Nanobody mutations against the bS18-alanine N-acetyltransferase of Salinivibrio

The chemical problem at this site was that charged and greasy side chains lay together on the same strands. A binder had to cover a tryptophan and several aliphatic residues while accommodating the arginines and glutamates around them. The target was [ribosomal protein bS18]-alanine N-acetyltransferase from Salinivibrio, possibly just one domain of it.

Target sequence: MTDYTLQPIDDKHLSDIVRIEQAVHIAPWSKTQLAPAQGRFDHHYALVNQDDQIIGYFYTRCVAGEAELLNIAVDRPFQGKGVGHRLITLLKKTLVAAGANTLWLEVRQSNRGARALYQKQGFELISRRAGYYPCPDGTTEDALIMRTQLGNDAD

Starting nanobody: QVQLVESGGGVVQTGDSLMLSCTVSGHISNIDTMGWFRQTPRKQREFVAAILVREDSPIYGNSVKGRFTVSRDNAKNMVYLRMNSLKPEDTAVYFCAVKEGPGGFFLFPESYDYWGQGTQVTVSS

The two are predicted to dock like this:
């Protein structure tokens, strides 16, 4: 099924994560933002294959039962192969183990692939923030705030 | 200079309603979010509700959705939390908070720039 392992992000992952971030995101996080977990509230993991390649990663935070997906990425060679769905399934399990009851995220309005993925994963639209995201051309784009319940697997 | 003052706390019975008020004084140049948090001893502050000011959009934590309503009065610089169907687990100190500017996420206390002193709500069984 899967030979992938979920590893806490640490210094050995950072150069690859920075490369992936630059390749796949419109507004990539800085190296400082991609740093390893800074305490018990951070749950940052890389998904690594048998060849020690990072195929994707997620950054999440959970406080008092409320969690946020801060950043998620799949490296280009592994896109379109169900890895995004797999990453969300894994981060939900990680966050349930950390005590999360709900998971929130913000997503660019134009990111149709991510929105479709989140909808299939049970996220619902809660609100829209006008002009929230900067664009490379100096304009802005709306953000969608979405949420899903955790710990209820009655499909 | 900026000051947030909560009022309306007290002791009530299970099933009762209560309305908290928060008065915001002083100058805040760009209010992004007005939030309510609550805290019990030895626990982290829990997100309760917020209003995204520009969008005039209320957001609720899962434990209070359907029972609590957040609203604001821009003319009076006030934010309110109406709490219906109160339960003993709602017992906490309730804090009003203001997030200036778009950075950070409304769920997390560290994203908020200004805080009130808190008001105690106690729900007896």

Nothing here was measured: the structures were computed, and every binding outcome was inferred from them. Numbering is sequential along each chain and follows no antibody scheme. Each mutant was built on and compared with the template, meaning the best design up to that point.

1. D32S changed the binder's CDR1 aspartate, which formed a salt bridge with target Arg129. The mutant was predicted to be worse than the template. Ser32 held no steady contact, and binder Glu55 also lost its bridge to Arg129. Binder Gly104 gained a backbone hydrogen bond to target Tyr132, apparently too little to replace two ion pairs.

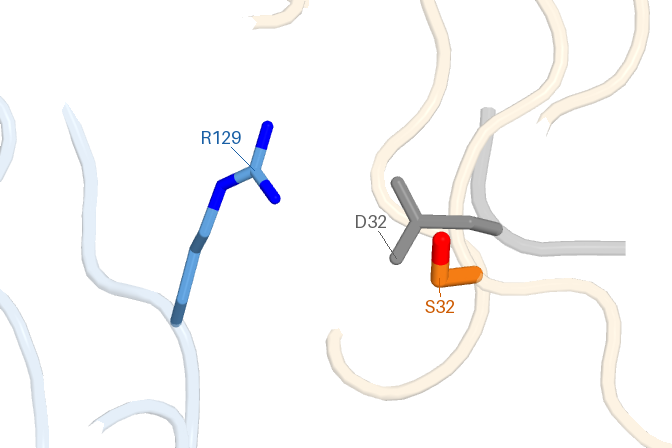
D32S beside target Arg129, with the old side chain gray, the new one orange and target residues blue. Each close-up shows one of several predicted models, with close polar atoms joined by dashes; the discussion ignores those that don't recur across predictions.

2. F108Y added a hydroxyl to a CDR3 ring that lay against target Arg61, Val63 and Glu68. With it in the binder, predicted affinity fell. Tyr108 hydrogen-bonded to Glu68 but left Val63, suggesting that the polar contact was a poor trade for nonpolar packing.

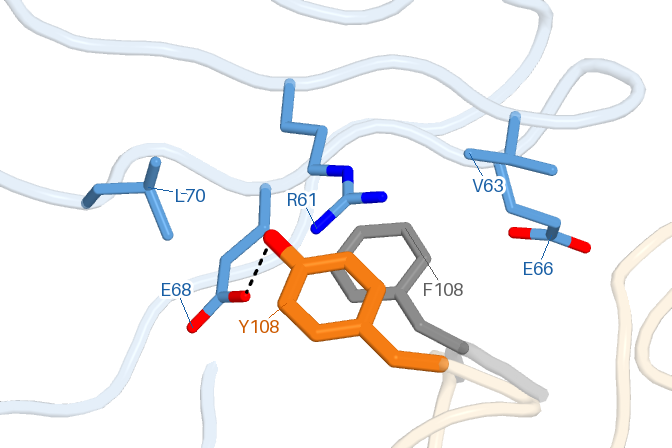
F108Y with target Arg61, Val63 and Glu68.

3. D32Q replaced the aspartate paired with target Arg129 by a longer, neutral amide. Modelled binding deteriorated sharply. Gln32 found no lasting partner and the binder's Glu55 bridge disappeared again, so hydrogen-bonding ability seemed no substitute for charge.

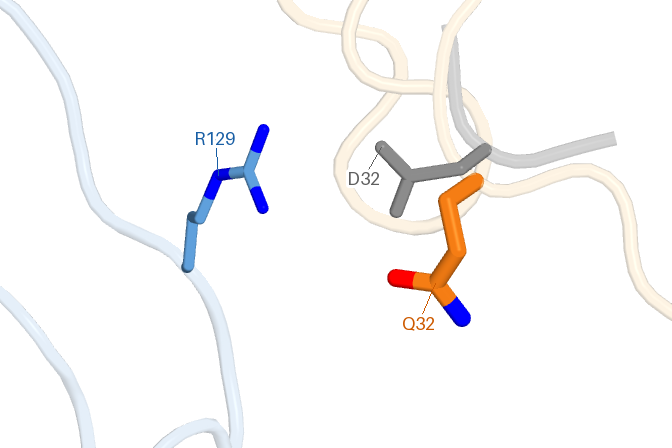
D32Q near target Arg129.

4. T33Y put a large ring in CDR1, where threonine had only grazed target Arg129. Computed binding dropped far below the template's. No reliable bound arrangement emerged, leaving the cause uncertain; there may have been too little room.

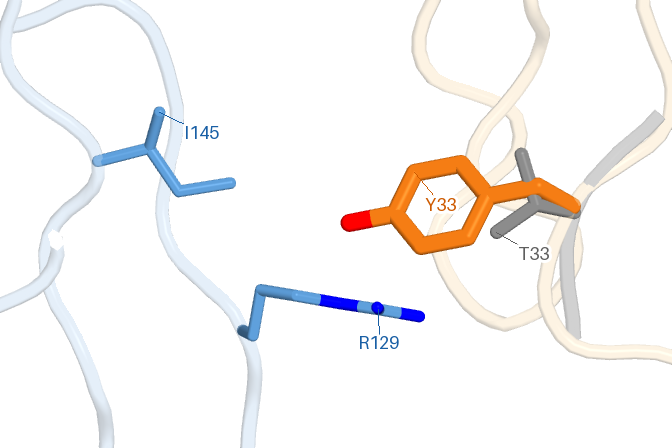
T33Y overlaid on the template's pose, with target Arg129 and Ile145.

5. D32Y offered target Arg129 an aromatic ring in place of its aspartate partner. This mutant was expected to bind less strongly than the template. Tyrosine can stack on arginine, but Tyr32 made no persistent contact and binder Glu55 lost its bridge, again implicating the missing charge.

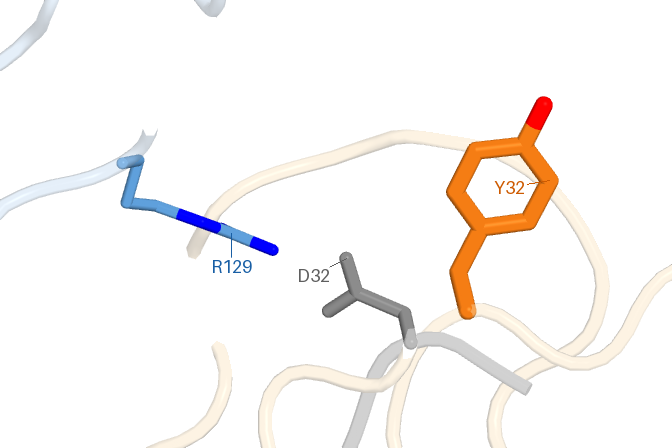
D32Y near target Arg129.

6. L107V shortened a CDR3 leucine that rested on target Glu66 and Trp104. Against the template, the prediction was much worse. The model could not place this binder confidently. Valine, shorter and branched nearer the backbone, perhaps could not cover the indole as leucine had.

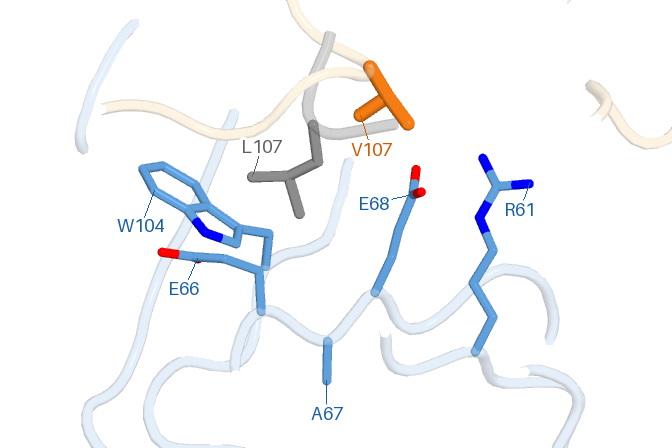
L107V with target Glu66, Ala67 and Trp104.

7. F105Y added a hydroxyl to the CDR3 phenylalanine touching target Glu68, Trp104 and Glu106. The mutation lowered predicted affinity. Tyr105 kept Glu68 and reached Leu70, but left Trp104 and Glu106. Accommodating the hydroxyl probably pulled the ring away from its aromatic partner.

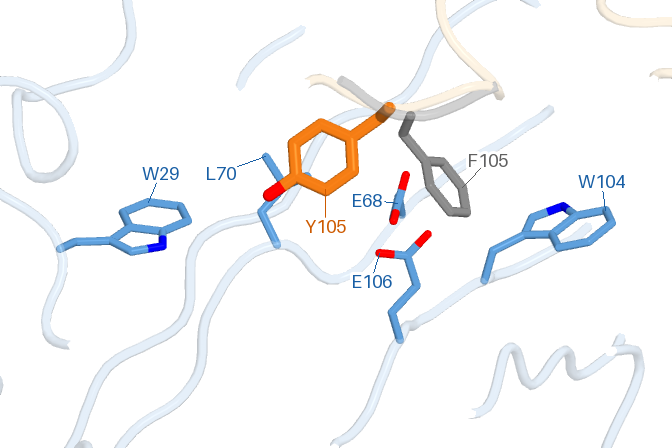
F105Y with target Glu68, Leu70, Trp104 and Glu106.

8. D32M exchanged the carboxylate facing target Arg129 for a flexible, nonpolar chain. Predicted binding of the target deteriorated greatly. Met32 made no stable contact, and both bridges to Arg129 vanished. Charge loss was the likely cause, though the contacts did not explain why methionine and glutamine fared worse than serine and tyrosine.

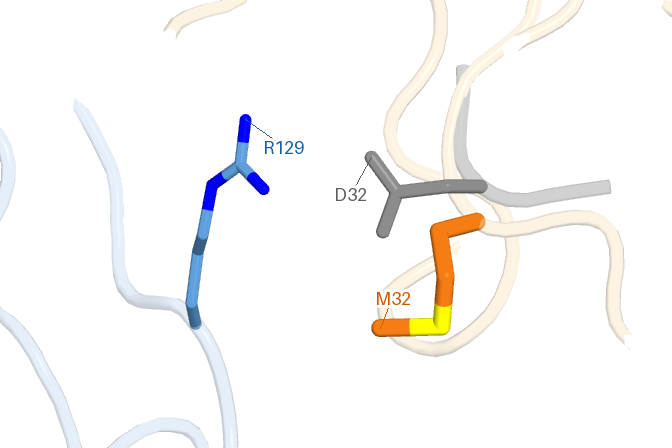
D32M near target Arg129.

9. E55D removed one methylene from a CDR2 glutamate that packed against and ion-paired with target Arg129, and hydrogen-bonded to the Ala130 backbone. Relative to the template, modelled binding suffered badly. No trustworthy complex was obtained. Since the charge was unchanged, reach probably mattered too.

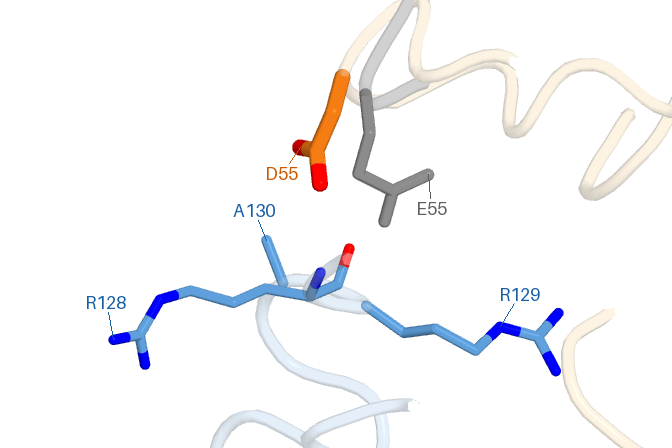
E55D with target Arg128, Arg129 and Ala130.

10. L107R put a positive charge where the binder's leucine had covered target Glu66 and Trp104. The mutant was computed to bind far less strongly than the template. Pairing with Glu66 was chemically plausible, but no dependable pose appeared. Taken with valine, this suggested a need for leucine's shape as well as its hydrophobicity.

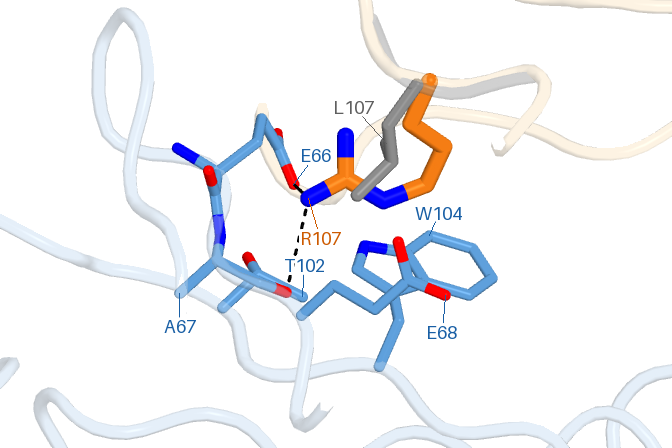
L107R with target Glu66, Glu68 and Trp104.

11. F108L made an aliphatic residue of the CDR3 ring that contacted target Arg61, Val63 and Glu68. It scored as a weaker predicted binder than the template. Leu108 only brushed Arg61, Glu68 and Leu70. Like tyrosine, it lost Val63, so a plain phenyl ring seemed the best fit of the three.

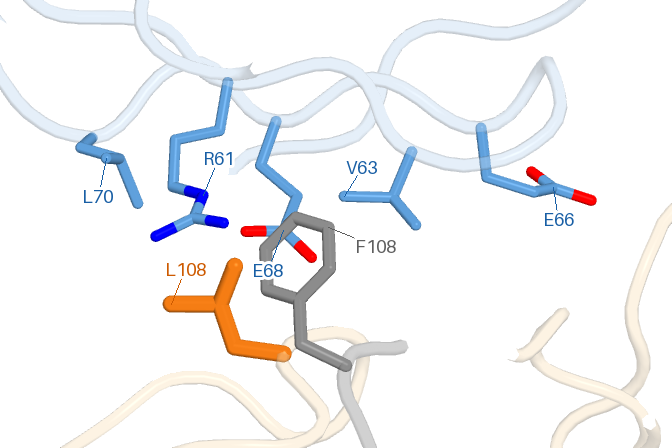
F108L with target Arg61, Val63, Glu68 and Leu70.

12. I59F enlarged a CDR2 isoleucine that sat against target Trp104. With phenylalanine there, expected affinity fell. Phe59 kept Trp104 and added Ile126, Ser127 and Ile145, but binder Phe106 lost Ile145 and binder Glu55 lost its hydrogen bond to Ala130. The ring may have won its contacts by displacing others.

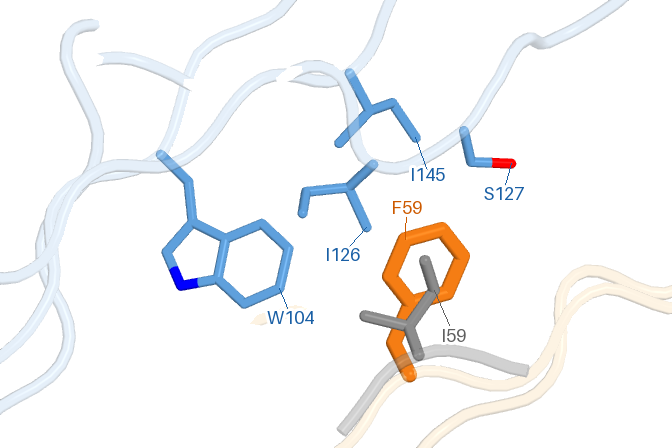
I59F with target Trp104, Ile126, Ser127 and Ile145.

13. L52V trimmed a CDR2 leucine that leaned on target Arg129. Computed binding deteriorated severely. The model settled on no convincing pose; one possibility was that valine left a gap beside the arginine.

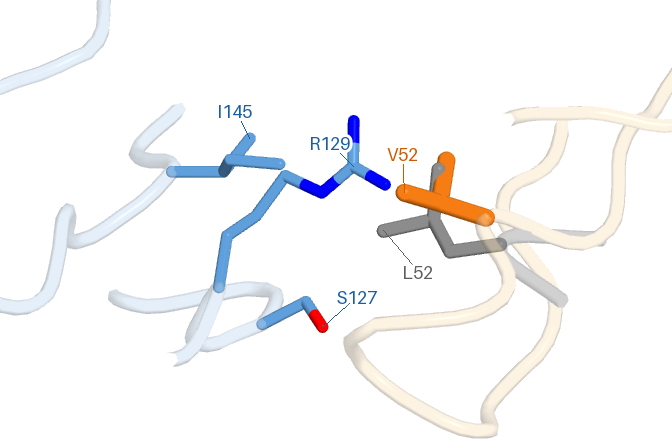
L52V overlaid on the template's pose, with target Ser127, Arg129 and Ile145.

14. L52Y placed an aromatic ring at that same contact with target Arg129. Predicted binding improved over the template, and this mutant became the new template. Tyr52 still packed on Arg129, while binder Lys99 no longer sat close to that like charge. Binder Leu107 gained target Ala67, although Phe106 lost target Ile145. A broad ring plausibly supported the arginine better than leucine or valine could.

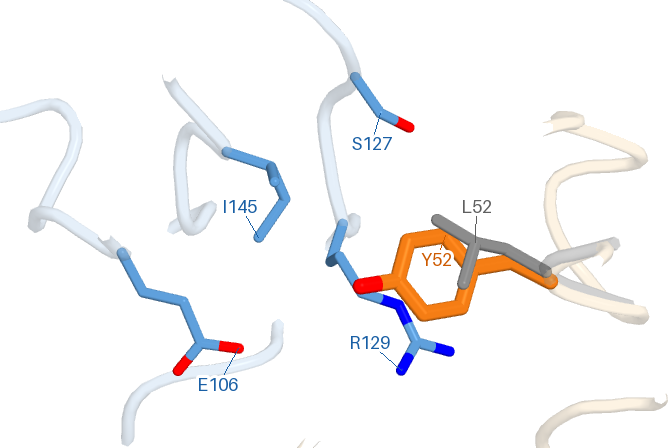
L52Y with target Ser127, Arg129 and Ile145.

15. D32K, made on the Tyr52 template, reversed the charge of the residue bridging to target Arg129. The mutant was predicted to bind much less strongly than its template. It could not be positioned with confidence, consistent with repulsion replacing attraction.

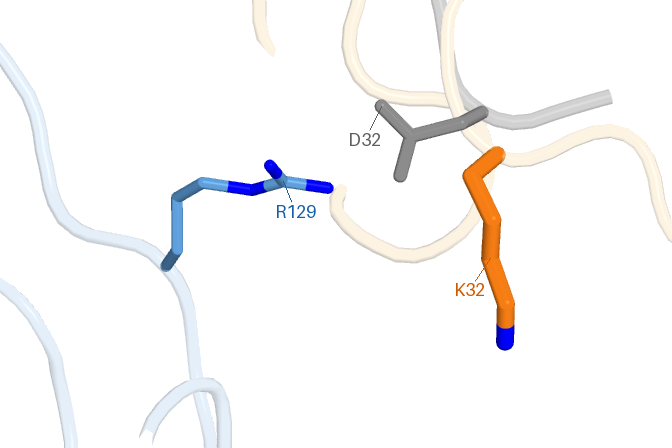
D32K near target Arg129.

16. P109E replaced a CDR3 proline that had no steady contact with the target. The prediction came out better than the template, and the mutation was kept. Glu109 had no steady contact either, but binder Tyr52 now also packed against target Ile145. Altered loop flexibility or longer-range electrostatics might have helped; the contacts alone did not settle it.

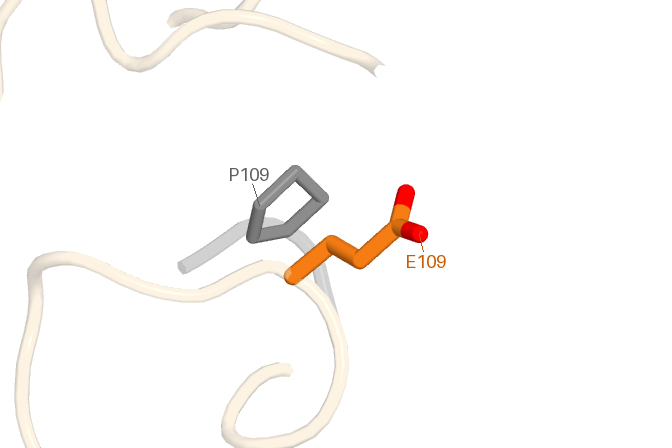
P109E, with no target residue near enough to draw.

The best design overall carried L52Y and P109E. It was predicted to bind far better than the starting nanobody, with a confidently modelled interface.

Final sequence: QVQLVESGGGVVQTGDSLMLSCTVSGHISNIDTMGWFRQTPRKQREFVAAIYVREDSPIYGNSVKGRFTVSRDNAKNMVYLRMNSLKPEDTAVYFCAVKEGPGGFFLFEESYDYWGQGTQVTVSS

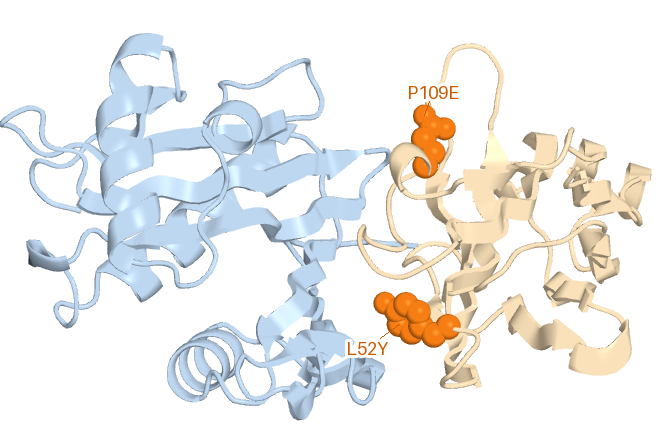
The final complex, with the target pale blue, the binder pale orange and the mutated side chains as orange spheres.

Around target Arg129, the predictions favored two acids and a ring from the binder: Asp32, the full reach of Glu55, and Tyr52, which finally spanned target Ser127, Arg129 and Ile145. They disfavored neutral or positive residues at 32, shorter side chains at 52 or 55, and tyrosine's bulk at 33.

Over target Trp104 and its neighbors, they favored closely fitted hydrophobic residues: binder Ile59, Phe105 and Leu107, with Phe108 reaching target Val63. Binder Phe106 on Trp104 and the Glu110 bridge to target Arg61 also persisted, but were never varied. Glutamate was preferred to proline at binder position 109, apparently indirectly. The changes to avoid in this region were hydroxyls on Phe105 or Phe108, leucine at 108, valine or arginine at 107, and a ring at 59 that gained contacts while its neighbors lost theirs.